The target is the bacterial large ribosomal subunit protein uL23.

Target sequence: MSTIIKKPIITEKATAGNENGIFAFEVDRKANKLEIKRAVEKMYGVHIVDVRTLTYGGGKSSTKFTNRGVVEQKSRVWKKAIVTVAEGETIDLFNNF

Starting binder sequence: SKERMKRLRNIMMDLMELLSDYIQENDDPDEKYEYLLEETFEILAGMPADDEKKFEYYLKKLEDLVEKADDPVFKAMYERAKANN

The predicted pose of the binder on its target:
């Protein structure tokens, strides 16, 4: 099953925004803003008024020194979506539904 | 008014997207740009949608971040985000 919304981002910084109608998710790297909007609306039964996407990682390698010698590491590419729910609505990230 | 808060929110949203684009477009971006992206998100996340009394507080938090970063690339992104909103 290909899932556009992979998981909610539940850090202290991200959850500070939940009471203000701002929710963050890790999403499929290939998903566009419209697909994300529809997926969140379907999953949580809310109306989304704004979606922003941010792509992290993957742009460069770093050098790591190990007992075996020099190793090149690349960060994993992932996409964060920041969604804003319509006024008066919220997302319950801890509900089974 | 709530228009000021909405404009400030949009400025921060645009700024985050500019930072993300810059990181992705550069072969070896300075790690500070991901830090600035996350700090901008933290300010945004704390910002109430409809409490206009907090406008000056969050504007100052953002401007302090830009000033403390002392980075011409980030400053240019901020000015561009303001001009677009």
């Amino acid at each position: 099953m290909s899932t556009i919304i992979k998981k909610p981002i539940i850090t202290e910084k991200a959850t500070a925004g939940n009471e203000n109608g701002i929710f963050a998710f890790e999403v499929d790297r290939k998903a566009n803003k419209l697909e994300i909007k529809r997926a969140v609306e379907k999953m949580y039964g809310v109306h989304i008024v704004d979606v922003r996407t941010l792509t992290y990682g993957g742009g460069k390698s770093s050098t790591k020194f190990t007992n075996r010698g020099v190793v090149e590491q690349k960060s994993r590419v992932w996409k964060k979506a920041i969604v804003t729910v319509a006024e008066g609505e919220t997302i319950d990230l801890f509900n089974n539904f | 008014s709530k228009e000021r808060m909405k404009r400030l929110r949009n400025i921060m949203m645009d700024l985050m997207e500019l930072l993300s684009d810059y990181i992705q477009e550069n072969d070896d971006p300075d790690e500070k740009y991901e830090y600035l992206l996350e700090e901008t998100f933290e300010i945004l996340a704390g910002m109430p949608a409809d409490d206009e009394k907090k406008f000056e507080y969050y504007l100052k938090k953002l401007e302090d971040l830009v000033e403390k970063a002392d980075d011409p690339v980030f400053k240019a992104m901020y000015e561009r985000a303001k001009a677009n909103n």

All structures and binding outcomes here are computational predictions, and none has been measured.

## Design 1

What does D14E/L37M/M47G do to the starting binder? Its Asp14 forms a salt bridge with target Arg52, Leu37 rests against target Leu54 and Tyr56, and loop residue Met47 grazes target Asn20.

Result: Binding is predicted to improve greatly, and this becomes the current lead. Met37 keeps the leucine's partners, Glu14 loses the salt bridge, and Gly47 has no lasting contact. The binder shifts, bringing its Phe41 against target Ala24 and Lys80. Better packing may explain the gain, but no mutation is isolated.

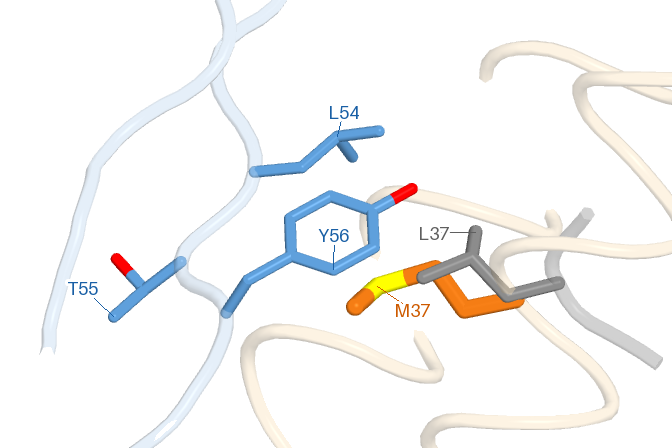
L37M (old side chain gray, new orange) with target Leu54, Thr55 and Tyr56 (blue). The close-ups each come from a single predicted structure, whose polar contacts are dashed; only those that persist from model to model count as bonds in the text.

## Design 2

How does A45M fare? In the binder's second helix, Ala45 only brushes target Lys13 and Ala14.

Result: The mutation is predicted to stabilize the complex and is carried forward. Met45 nestles against target Ala14, Gly17 and Ile22, with a backbone-to-backbone hydrogen bond to Gly17. Its long, flexible nonpolar side chain probably fills space that alanine leaves empty.

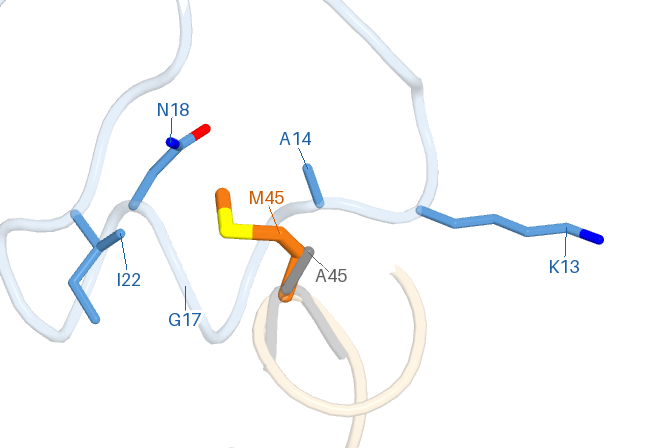
A45M with target Ala14, Gly17 and Ile22.

## Design 3

What follows from Q24Y/M45I? Binder Gln24, in the first helix, hydrogen-bonds to target Thr55, while Met45 lies against target Ala14, Gly17 and Ile22.

Result: The pair is predicted to impair binding and is dropped. Tyr24 loses the hydrogen bond. Ile45 keeps the backbone bond but trades methionine's packing for target Thr11. Either change could be responsible.

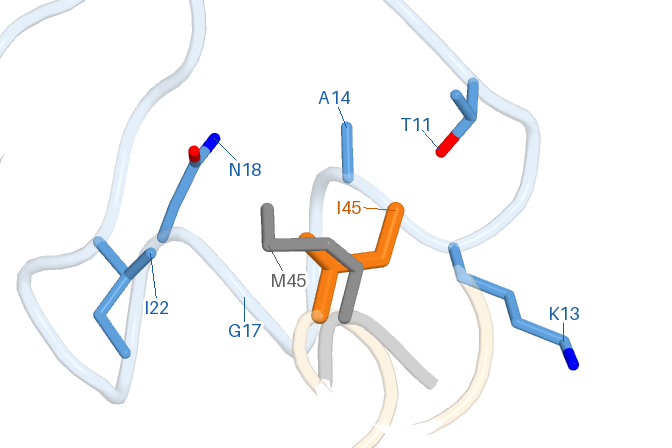
M45I with target Thr11, Ala14, Gly17 and Ile22.

## Design 4

What is the effect of R9N/L44V? Binder Arg9 skims target Asn20 and Ile22, and binder Leu44 sits against target Ile22 and Ile82.

Result: The change is predicted to be neutral, so the current lead stays. The shorter Val44 keeps only Ile22, but binder Met13 now reaches Ile82, perhaps compensating. Asn9 remains peripheral.

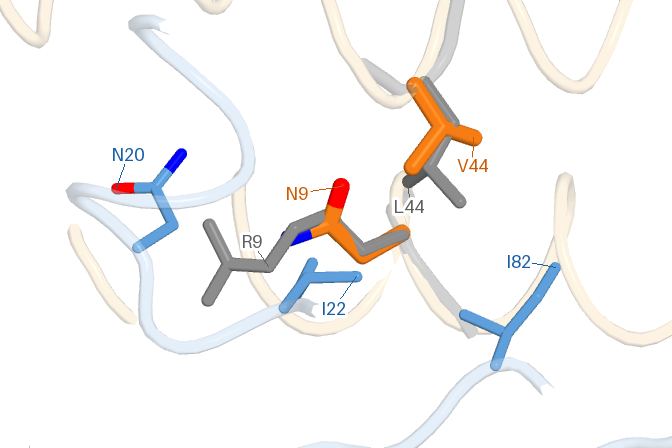
R9N/L44V with target Asn20, Ile22 and Ile82.

## Design 5

What happens with the charge reversal E34K? Binder Glu34, in the second helix, leans on target Tyr56 and hydrogen-bonds to the backbone of target Gly57.

Result: By the model, this design is less likely to bind than the current lead. Lys34 hardly meets Tyr56 and loses the bond, probably because a lysine side chain cannot accept a hydrogen bond.

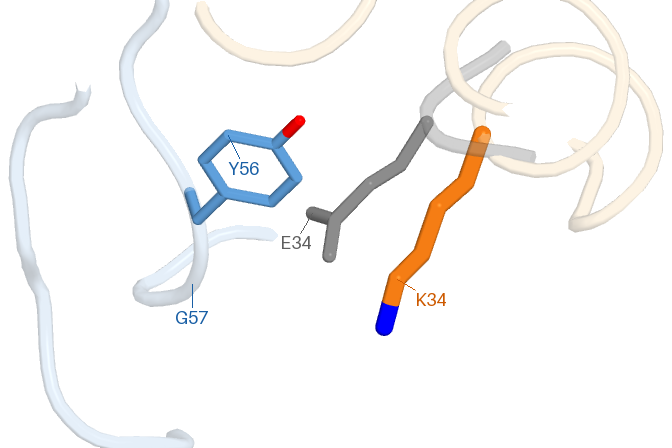
E34K with target Tyr56 and Gly57.

## Design 6

How does E17Y affect the complex? Binder Glu17, in the first helix, forms salt bridges with target Lys33 and Arg52.

Result: It is predicted to destabilize the complex severely. Tyr17 loses the salt bridges and merely grazes target Thr53 and Leu54. A bulky, neutral ring seems a poor match for this positive patch.

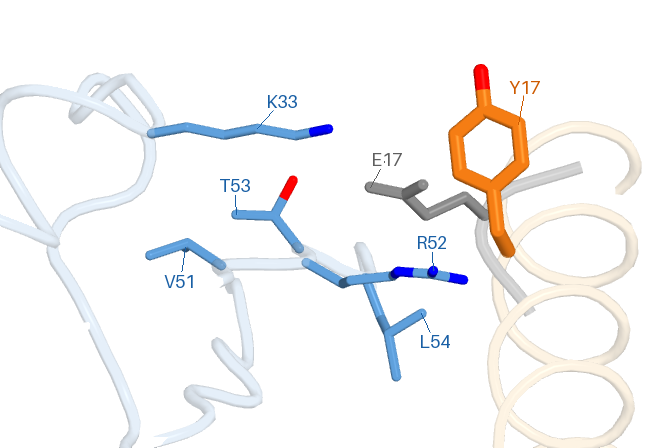
E17Y with target Lys33, Arg52, Thr53 and Leu54.

## Design 7

What about E17Y/M37I/G47F? In the current lead, Glu17 pairs with target Lys33 and Arg52, Met37 covers target Leu54 and Tyr56, and Gly47 brushes target Ala16.

Result: The combination is predicted to be strongly deleterious. The binder cannot be placed reliably, so its new contacts are unknown. E17Y alone carries a large penalty and may suffice to explain this one.

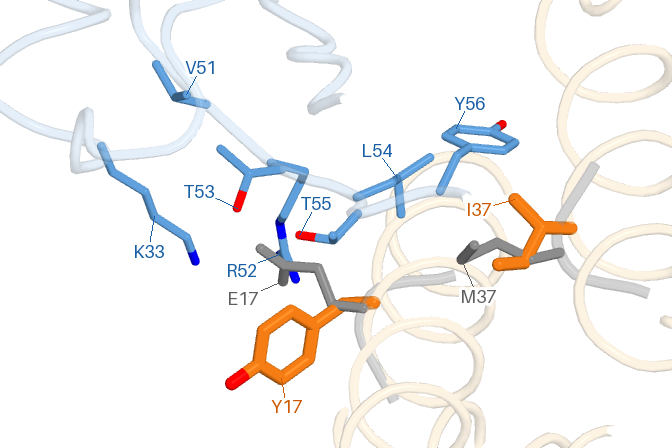
E17Y/M37I with target Lys33, Arg52, Leu54 and Tyr56.

## Design 8

How does M13W/M16L/M45T compare? Binder Met13 contacts target Ile22 and Arg52, Met16 contacts target Leu54 and Ile82, and Met45 contacts target Ala14, Gly17 and Ile22.

Result: This design is far less likely to bind, by the model, and no dependable arrangement of the complex emerges. Tryptophan may crowd the interface, or the branched replacements may lack methionine's reach, but their effects cannot be separated.

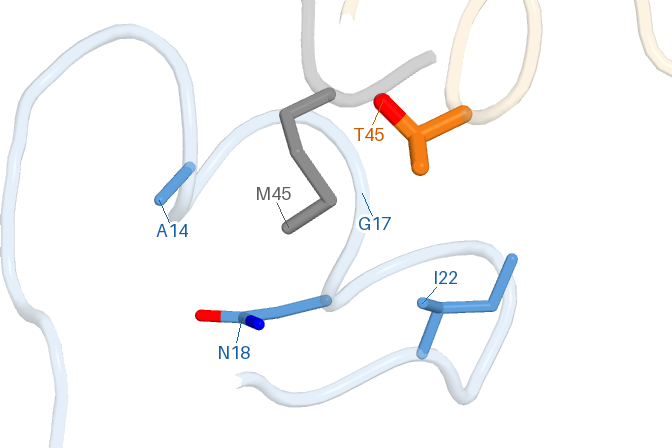
M45T with target Ala14, Gly17 and Ile22.

## Design 9

What does E17Q do? It removes the charge from binder Glu17, the partner of target Lys33 and Arg52, while roughly keeping its shape.

Result: It is predicted to impair binding, though less than tyrosine does. Gln17 hydrogen-bonds to the backbone of target Thr53 but makes no salt bridge, suggesting that the charge itself matters.

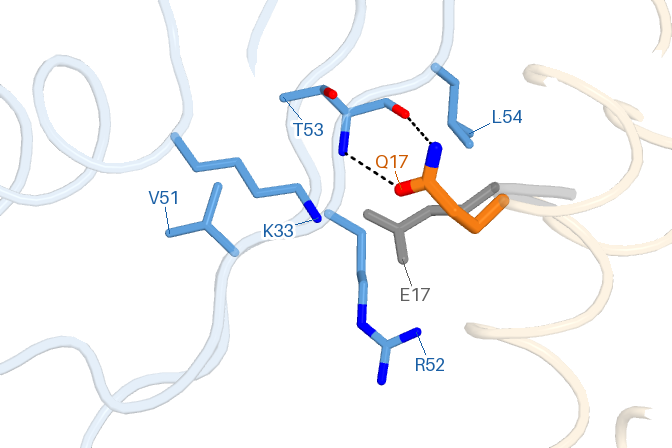
E17Q with target Lys33, Arg52 and Thr53.

## Design 10

What comes of A49V? Ala49, in a binder loop, lightly touches target Glu19.

Result: Predicted binding is essentially unchanged, and the mutation is not kept. Val49 sits more fully against Glu19, but a nonpolar contact with a charged residue probably offers little.

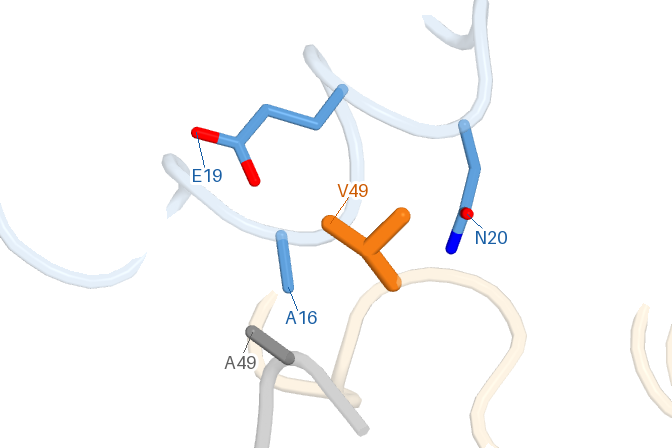
A49V with target Ala16, Glu19 and Asn20.

## Design 11

How does the complex respond to E38G? Binder Glu38, in the second helix, rests on and hydrogen-bonds to target Tyr56, and forms a salt bridge with target Lys80.

Result: The mutation is predicted to destabilize it. Gly38 retains only a faint contact with Tyr56, and binder Met13 and Met45 lose some packing. The missing side chain likely explains this, and glycine may also weaken the helix.

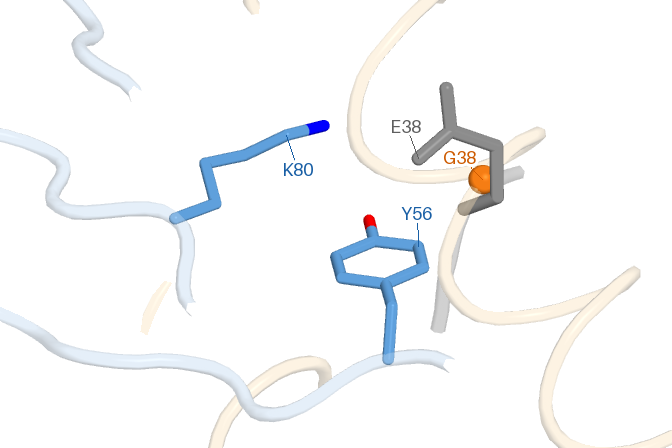
E38G with target Tyr56 and Lys80.

## Design 12

What does M13F/Q24E/K54N change? Binder Met13 lies against target Ile22 and Arg52, Gln24 hydrogen-bonds to target Thr55, and Lys54, in the third helix, skims target Asn20.

Result: The set is predicted to be neutral and is not kept. Phe13 adds target Ile82, Glu24 preserves the hydrogen bond, and Asn54 makes no stable contact. Binder Leu44 loses Ile22, possibly offsetting the added packing.

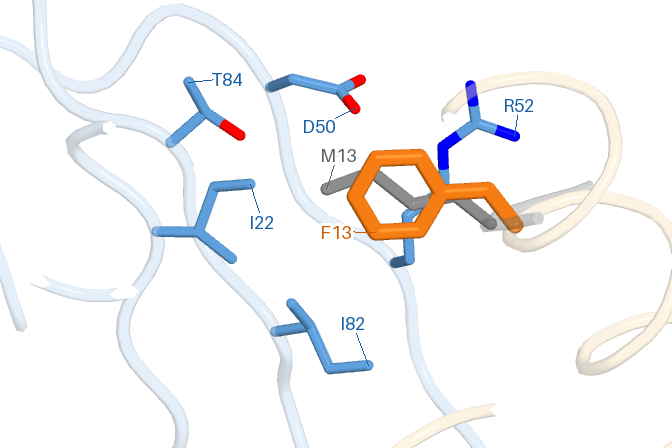
M13F with target Ile22, Arg52 and Ile82.

## Design 13

What is the effect of S20L? Binder Ser20, in the first helix, sits against target Leu54 and hydrogen-bonds to the backbone of target Thr55.

Result: It is predicted to impair binding greatly. Leu20 contacts target Leu54 and Tyr56, but the hydrogen bond is gone. The binder shifts, and its Glu17 loses the salt bridge to target Lys33. Leucine is probably too large for this spot.

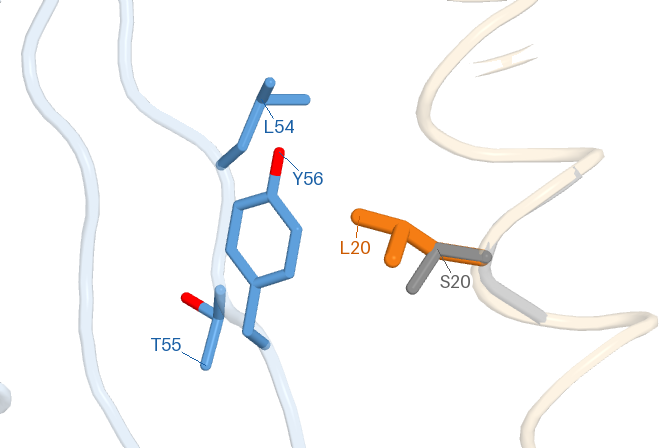
S20L with target Leu54, Thr55 and Tyr56, the old binder overlaid on the new pose.

## Design 14

How does E17Y/M45V/A49N fare? Binder Glu17 pairs with target Lys33 and Arg52, Met45 fits against target Ala14, Gly17 and Ile22, and Ala49 grazes target Glu19.

Result: A large destabilization is predicted. The binder moves, Tyr17 exchanges the salt bridges for contact with target Leu54, and Val45 and Asn49 make only glancing contacts. E17Y could account for this, with lost packing at position 45 perhaps contributing.

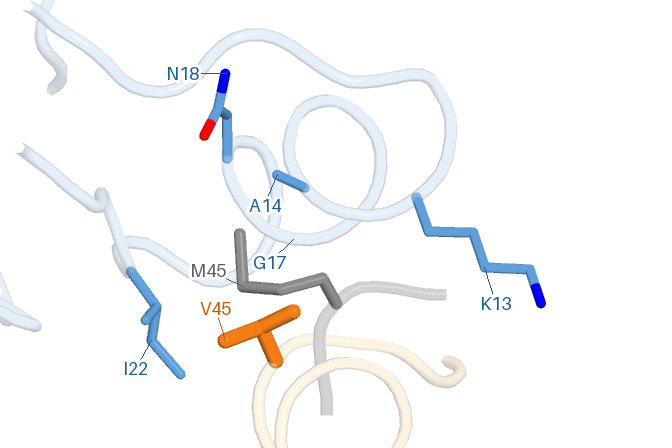
M45V with target Ala14, Gly17 and Ile22.

## Design 15

What happens when E14D/G47M restores two starting residues? In the current lead, still design 2, Glu14 scarcely meets target Arg52 and Gly47 brushes target Ala16.

Result: The pair is predicted to be beneficial, and this becomes the current lead. Asp14 regains its salt bridge with Arg52, and binder Glu42 gains one with target Lys13. Met47 only skims target Ala16 and Gly17. The salt bridges are a plausible cause, though neither mutation is tested alone.

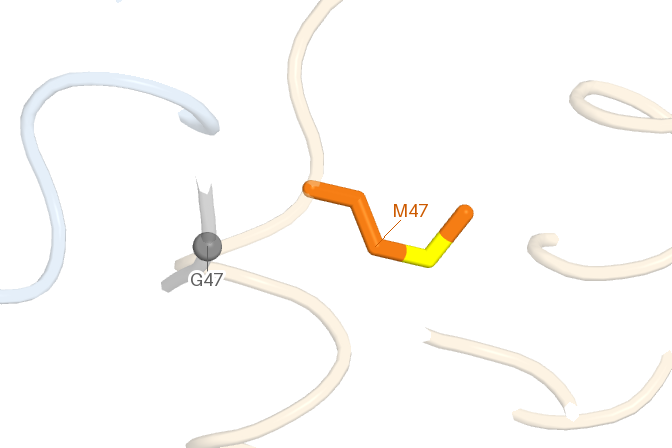
G47M with the old binder overlaid on the new pose and no target residue near enough to draw.

## Design 16

What does R9I/N10D do? In the binder's first helix, Arg9 lightly touches target Asn20 and Ile22, and Asn10 grazes target Arg52.

Result: By the model, it is about as likely to bind as the current lead, which stays. Ile9 settles against Ile22, while Asp10 forms no salt bridge. Binder Glu42 loses its pairing with target Lys13, so gains and losses may cancel.

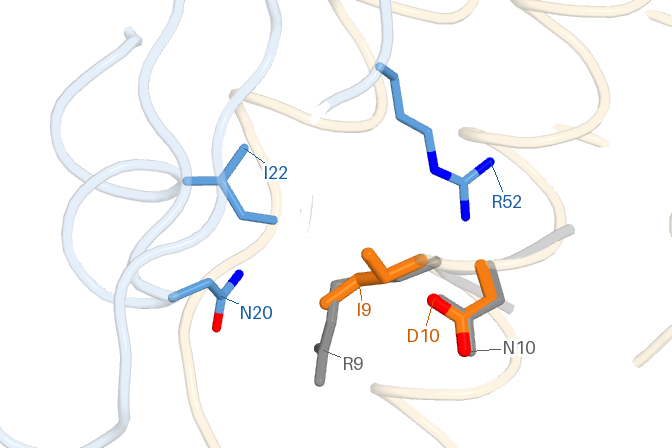
R9I/N10D with target Asn20, Ile22 and Arg52.

## Design 17

How does R9E/E17D/E42D compare? Binder Arg9 skims target Asn20 and Ile22, Glu17 engages target Lys33, Arg52 and the Thr53 backbone, and Glu42 pairs with target Lys13.

Result: The set is predicted to be deleterious. Glu9 stays peripheral, Asp17 keeps only the Arg52 salt bridge, and Asp42 loses Lys13. Aspartate may be too short at these positions, although no mutation is isolated.

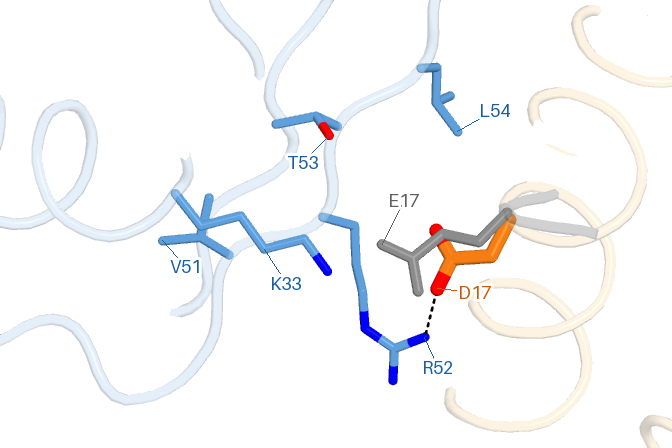
E17D with target Lys33, Arg52 and Thr53.

## What does this target want from a binder?

The best overall is design 15, which differs from the start by L37M/A45M and is predicted to bind far better.

Final binder sequence: SKERMKRLRNIMMDLMELLSDYIQENDDPDEKYEYLMEETFEILMGMPADDEKKFEYYLKKLEDLVEKADDPVFKAMYERAKANN

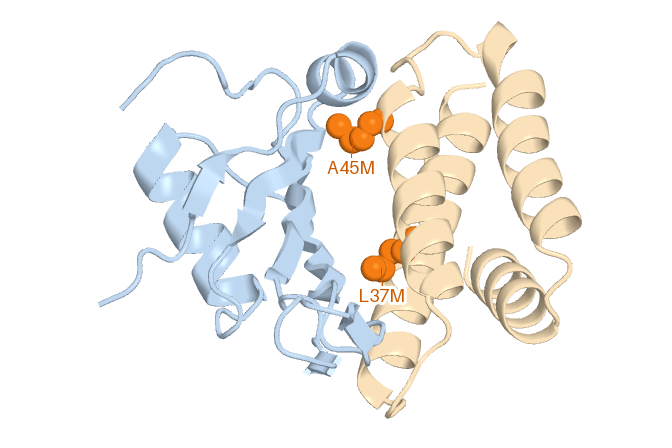
The final complex, with the target pale blue, the binder pale orange and side chains that differ from the start as orange spheres.

The predictions favor a nonpolar binder face: Met13, Met16 and Phe41 around target Ile22, Leu54 and Ile82, Met37 against target Leu54 and Tyr56, and a long Met45 reaching target Ala14, Gly17 and Ile22.

Around this face, they favor acidic side chains of suitable length: Glu17 for target Lys33 and Arg52, Glu38 for target Tyr56 and Lys80, and, less certainly, Asp14 for target Arg52 and Glu42 for target Lys13. Binder Glu34 and the small Ser20 supply hydrogen bonds to the target backbone.

Designs changing binder positions 9 and 10, or 49 alone, show little predicted effect. The predictions argue against removing the charge at 17, placing a bulky residue at 20, reversing the charge at 34 or stripping the side chain at 38. Shorter, branched residues at 45 also look unfavorable, though they appear only alongside other mutations.